Interviewer: The target is the Activator of Hsp90 ATPase homologue 1/2-like C-terminal domain-containing protein from Actinomycetes.

Target sequence: MTTRPPGDPGLTTARSSSTARTDRGYSTSYTVEQSPEEVFAAILDVRAWWTGQVEGRTDEVGAEFSYRHPPQHYSLQRVVELEPGRRVVWRVTDSHLSFISEPGEWTGSEIVFDIVSAAGGTELRFTHVGLVPDVECFDACSMAWVHYVNGSLRSLITTGAGLPDPW

Starting minibinder: DEEEEEDEEDDEEEEYERLLMRLFFILIRMIQELQELLNDLANSSDKDEDGEDDEEFVKQLRKLKQKLMKEMREIFEEYQELEEAR

Here is the predicted structure of the unmutated complex.
């Protein structure tokens, strides 16, 4: 590939360019009034906001849980880090995304939630390390994360309920 | 009769955003079916007498997939612009 994708990494402050700067993967962030402990608890309640089919433990280091949204998505996440009120990290250990030519593309990536005290509340920083513009699912997976992280998880934190799938 | 109802002007913008997200996921399903077809064609490695036409057909399907992926990106960018305008 001889050209760079939109969102050239030289751009540091534009809304679209913040994703290109953030630790080699798709990222987003927002602030809520709830405490870091409430944000942490909401993240761990994966079934409440990532509303496909979630099976397995999500709240213990070393546990694995699967996420399915048939027919296009299967992934297996291992919880590799839990720091109460501060950080959650999942390693994707298996995946099958049937709409791309390399369906195991998520395997080996990391999904990172950082929770930071901020003026006016608590900041949640989400990063999918390895979900970079060059990978085939970037646009599709990034938009799904907008729905689930910026929409559903934020709603779970602020109102107590996630959002239904839009379809 | 009392009904719980959201602000209609803001609801129209939220409805449009939800429709964009729905369209986005519909496109993913179409791309998934297209990828299955491409996989089936690749697994049928034998070429008929019209092998050149089959190669051109596969090329056009890949080009269609790329176009649909680009359309998804454009929908996503429009969605993000509407969210930022709020």

Designer: All structures and binding effects here are computed, not measured.

Interviewer: What do K65P and R73I do in the binder's second helix?

Designer: They are predicted to be strongly deleterious. K65 and R73 form salt bridges with target E136 and D139, and the variant has no reliable pose. Both charges disappear, and proline may also distort the helix. The starting design remains the reference.

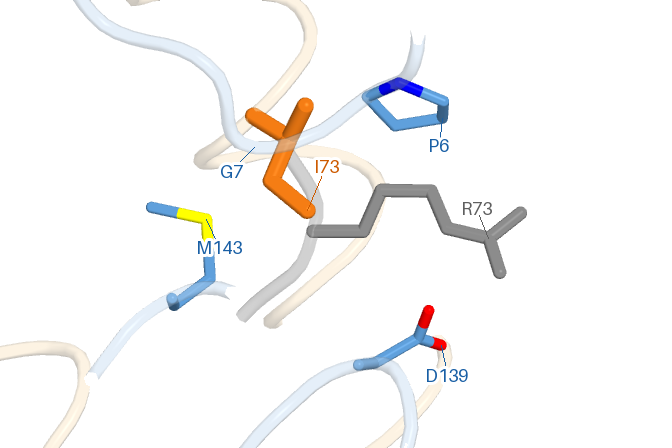
R73I near target D139 and M143, with the old side chain gray, the new orange and target residues blue. Here and below, any dashes link polar atoms that lie close in one sampled model; the discussion ignores those that don't recur across predictions.

Interviewer: And Q32N, in the first helix, with L64Y, in the second?

Designer: This variant is expected to enhance affinity and becomes the reference. Like glutamine, N32 lies against target S98 and F99, but it adds contact with target Q72 and hydrogen bonds to S98 and the F99 backbone. The shorter amide may fit this loop better, although L64Y could contribute despite neither side chain steadily touching the target.

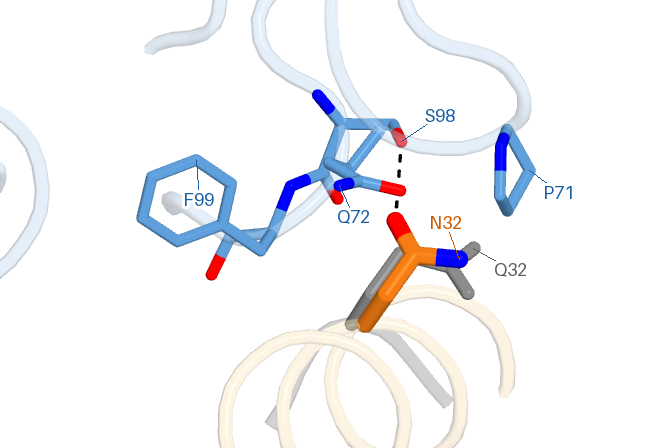
Q32N beside target Q72, S98 and F99.

Interviewer: What about R18A and R29A in the first helix?

Designer: The pair is predicted to be neutral and isn't kept. Position 18 grazes target P166 either way, while A29 loses arginine's contact with target W167, which appears dispensable.

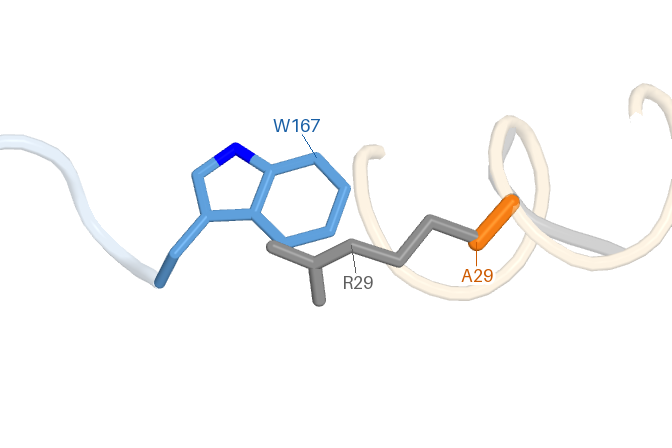
R29A near target W167.

Interviewer: How do I31L and I75V fare?

Designer: Predicted binding is about the same, so the reference stands. L31 eases away from target F99, V75 settles closer to target M143, and binder N32 loses its backbone hydrogen bond. These shifts may offset each other.

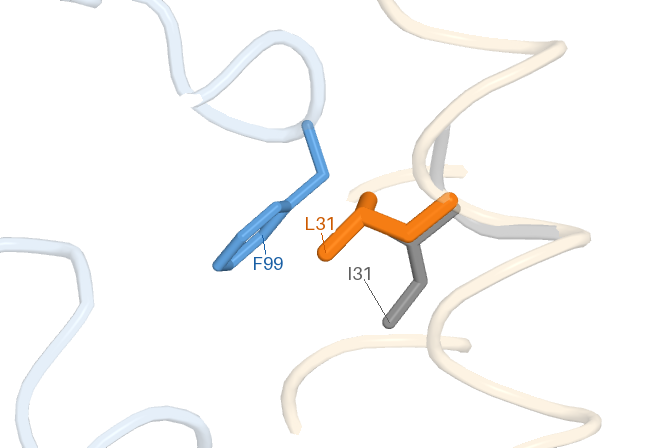
I31L beside target F99.

Interviewer: And Q35F with K65R?

Designer: The modelled interaction gets much weaker, with no dependable pose. Q35 rests along target F99, I100 and S101, where a rigid ring may fit poorly. Arginine keeps K65's charge but could meet target E136 differently. Either could be responsible, and both are dropped.

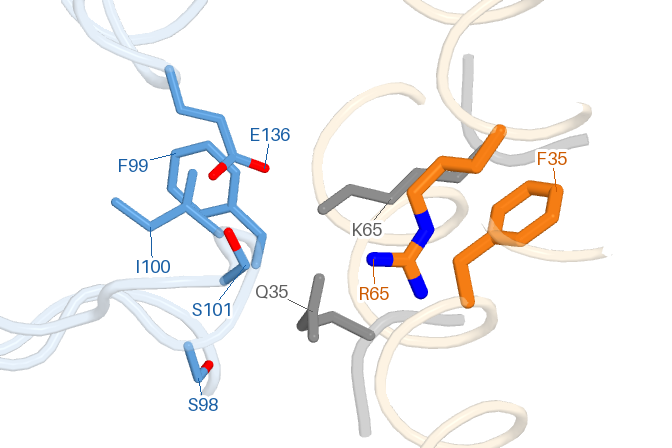
K65R and Q35F overlaid on the reference pose, near target F99, I100, S101 and E136.

Interviewer: What does E83L do near the end of the second helix?

Designer: It is predicted to be neutral and is set aside. Glutamate has no steady target contact, and leucine only brushes target V146 and N150, probably burying too little surface to matter.

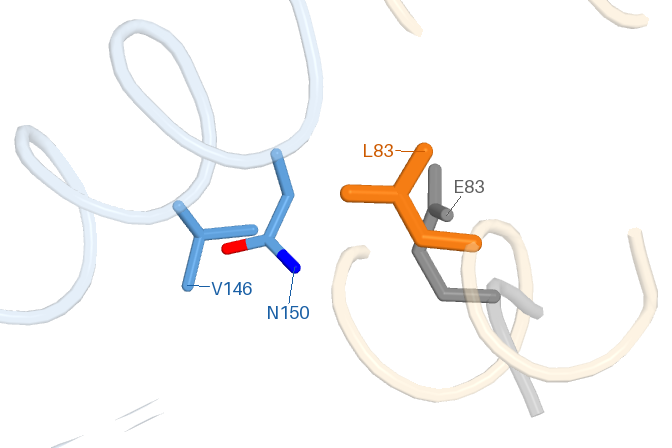
E83L near target V146 and N150.

Interviewer: What about F76K?

Designer: It is predicted to bind better and becomes the reference. Phenylalanine lies against target D139, S142 and M143. Lysine still packs against D139 and M143, while gaining a salt bridge to D139 and a hydrogen bond to S142. Its hydrocarbon stem and charged tip seem to suit this partly polar patch better than a ring.

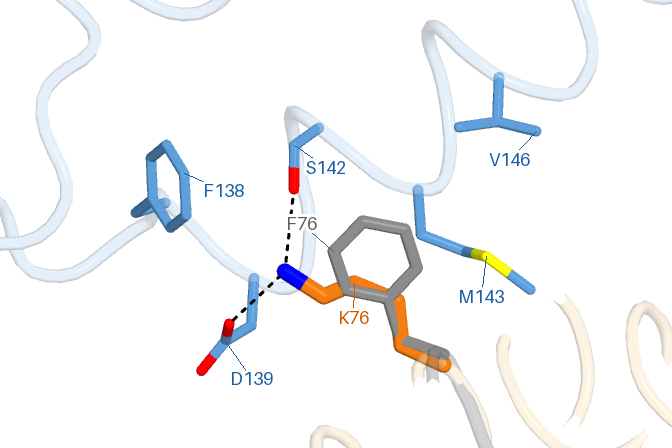
F76K beside target D139, S142 and M143.

Interviewer: And Q35I with Y79W?

Designer: Together they are expected to reduce affinity sharply and are discarded. No convincing pose emerges. Isoleucine replaces the flexible amide beside the target's F99 loop, while tryptophan adds bulk where Y79 meets target M143 and V146. Either might spoil the fit.

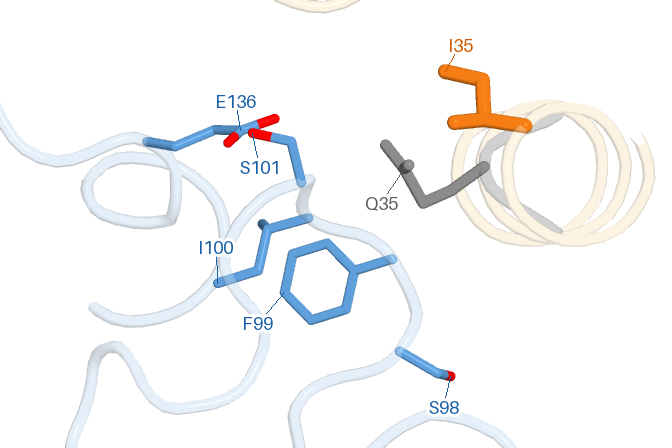
Q35I overlaid on the reference pose, near target F99, I100 and S101.

Interviewer: How about F25H and K65E?

Designer: This variant is predicted to bind far worse, so the reference holds. The pose is uncertain, but histidine is more polar than the ring that meets target P166 and W167, and E65 would bring a like charge toward target E136. Both are plausible costs.

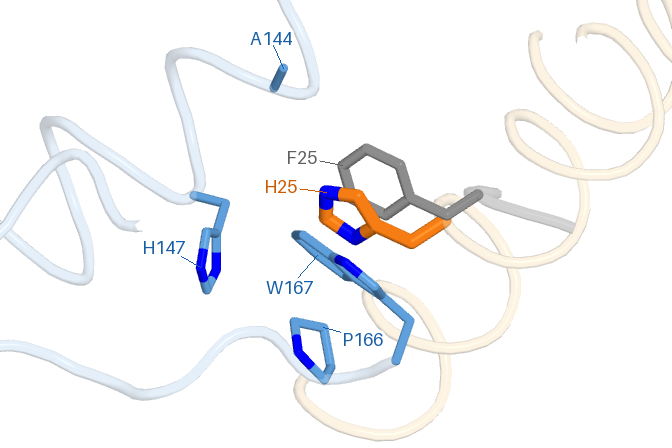
F25H near target P166 and W167.

Interviewer: What happens with I28Q and N32Y?

Designer: The modelled interaction weakens greatly, and neither is retained. I28 contacts target Q72, F99 and A140, while N32 hydrogen-bonds to the neighboring target loop. A polar group at 28 or a bulky ring at 32 could disturb this patch, but no trustworthy pose shows how.

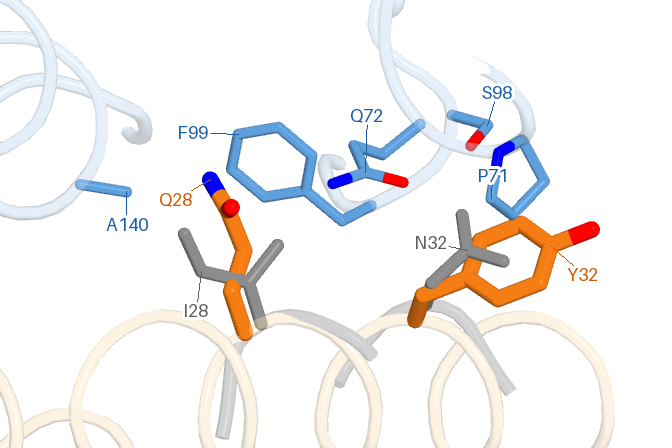
N32Y and I28Q near target Q72, S98, F99 and A140.

Interviewer: And I28V with I31L?

Designer: The combination is predicted to be beneficial and becomes the reference. V28 keeps target F99 but gives up Q72 and A140, and L31 packs against F99 as isoleucine does. Binder F25 trades target P166 for M143, while binder R29 and M69 lose contact with target W167 and E136. The smaller valine may let the helix settle differently, but the contacts don't clearly explain the gain, and neither substitution appears alone.

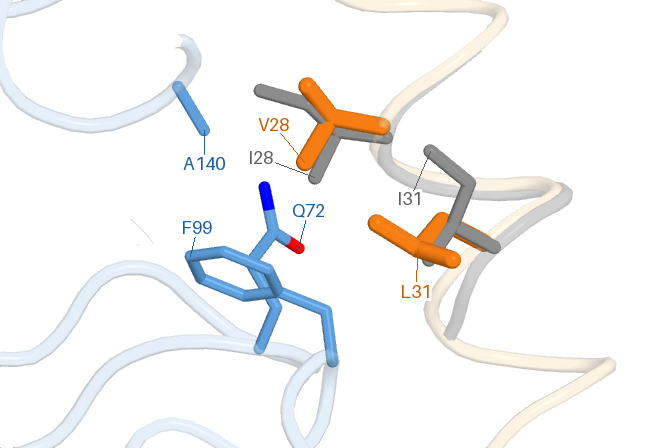
I28V and I31L near target Q72, F99 and A140.

Interviewer: What about E2N and N32E?

Designer: Expected affinity hardly changes, and the reference stays. Position 2 makes no steady target contact. E32 keeps the packing against target Q72, S98 and F99 but loses asparagine's hydrogen bonds, suggesting those aren't essential here.

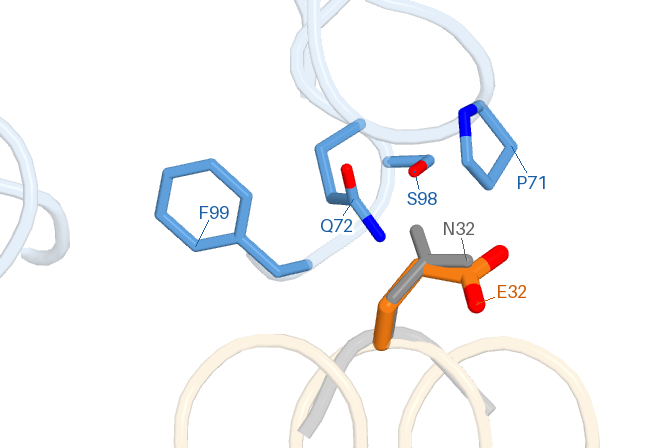
N32E beside target Q72, S98 and F99.

Interviewer: And L31F with Q35N?

Designer: They are predicted to be highly deleterious and aren't adopted. There is no credible pose. Phenylalanine might crowd target F99, and asparagine might fall short of I100 and S101. Phenylalanine, isoleucine and asparagine at 35 all accompany large predicted losses, though always alongside another substitution.

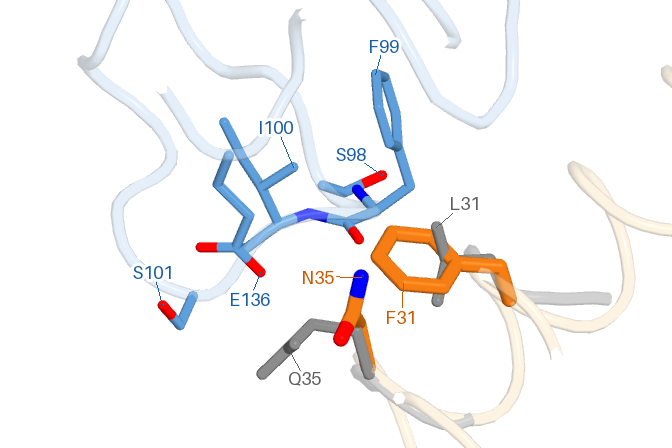
Q35N and L31F overlaid on the reference pose, near target F99, I100 and S101.

Interviewer: How does N32E do with E17Q?

Designer: The prediction is neutral, leaving the reference in place. Position 17, in the first helix, has no steady target contact, and E32 again packs against target Q72, S98 and F99 without the hydrogen bonds.

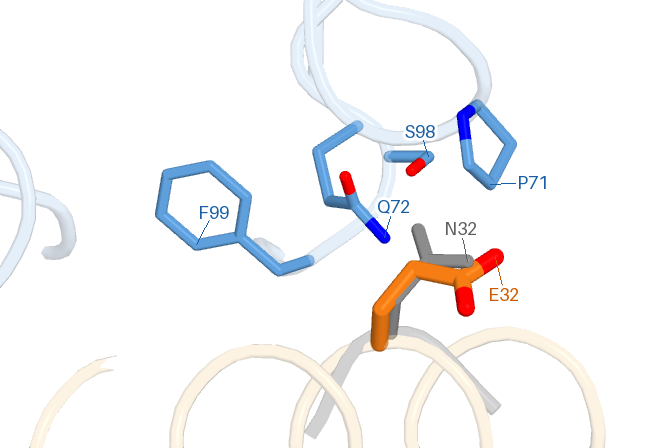
N32E near target P71, Q72, S98 and F99.

Interviewer: And N32E with K67E?

Designer: The modelled interaction is about as strong, so neither carries forward. E32 lacks the hydrogen bonds but also reaches target P71. The charge reversal at 67, in the second helix, involves no steady target contact.

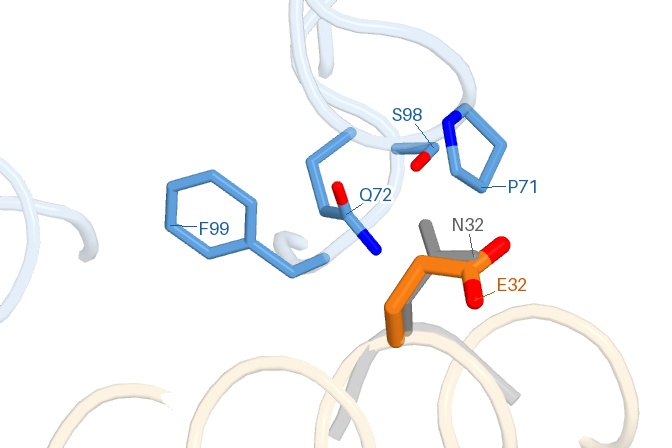
N32E with target P71, Q72, S98 and F99.

Interviewer: What about N32E with M69F?

Designer: This pair is expected to reduce affinity greatly and is dropped. F69 presses against target E136, which methionine only grazes. E32 gains target P71 but loses Q72 and the hydrogen bonds. Binder F24, F25 and L31 lose target D139, M143 and F99 respectively, although F25 gains P166 and binder M72 gains A140. Since N32E is tolerated in other pairings, the likelier cause is the new ring shifting the interface.

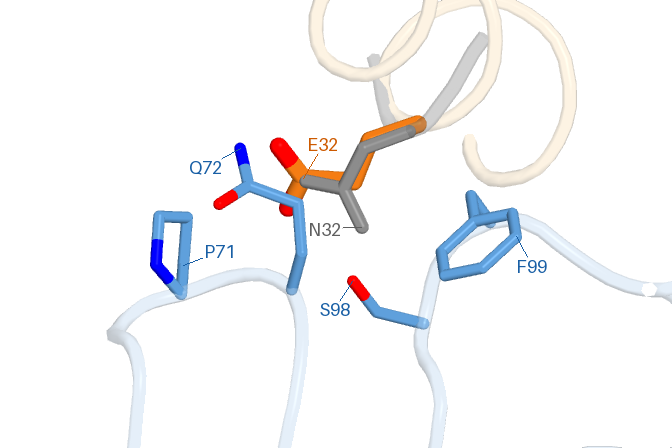
N32E shown against target P71, Q72, S98 and F99.

Interviewer: And F24Y with N32Q?

Designer: The variant is predicted to bind worse, so the reference is unchanged. Y24 hydrogen-bonds to the target A140 backbone and keeps M143 but loses D139. Q32 adds target P71 and loses asparagine's hydrogen bonds. Burying a hydroxyl may cost more than its bond returns, but the two effects can't be separated.

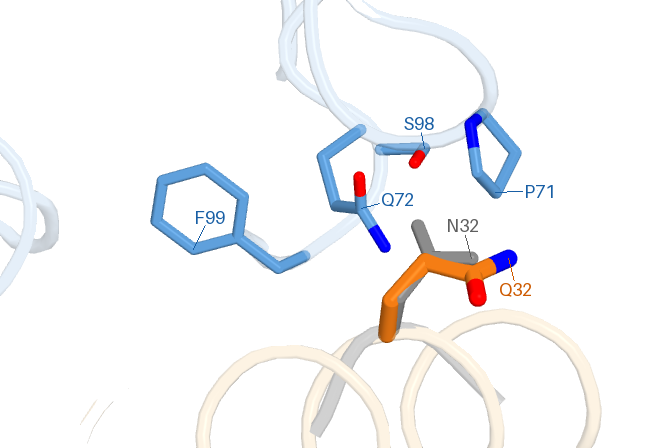
N32Q beside target P71, Q72, S98 and F99.

Interviewer: Which design is best overall?

Designer: The one carrying I28V, I31L, Q32N, L64Y and F76K. It is predicted to bind far better than the starting design, with a confidently modelled interface.

Final sequence: DEEEEEDEEDDEEEEYERLLMRLFFILVRMLNELQELLNDLANSSDKDEDGEDDEEFVKQLRKYKQKLMKEMREIKEEYQELEEAR

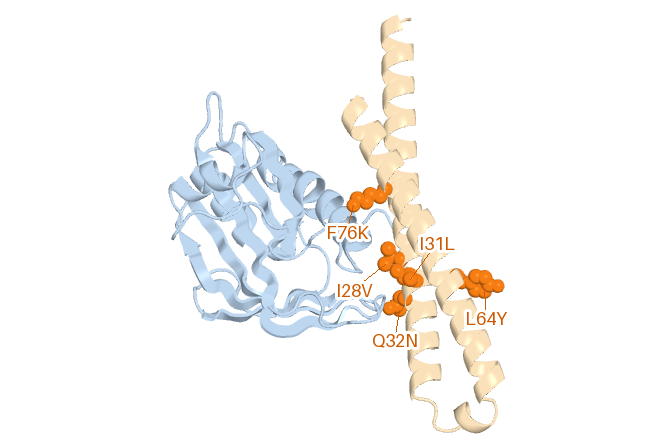
The final complex, with the target pale blue, the binder pale orange and side chains differing from the start as orange spheres.

Interviewer: What does this target want from a binder?

Designer: The predictions favor a hydrophobic first-helix face, with binder M21, F24 and F25 around target M143, and modest aliphatic side chains, V28 and L31, against target F99. Beside the F99 loop they favor binder Q35 and asparagine at 32, where glutamate is also tolerated.

On the second helix, they favor positive charges: binder K65 for target E136, and R73 and K76 for target D139, with Y79 against target M143. Lysine at 76 is the only predicted gain isolated to one substitution.

They disfavor replacing Q35 or K65, adding polarity at 24, 25 or 28, and placing large rings at 31, 32 or 69, or a larger one at 79. Those cautions all come from paired substitutions, so each remains tentative.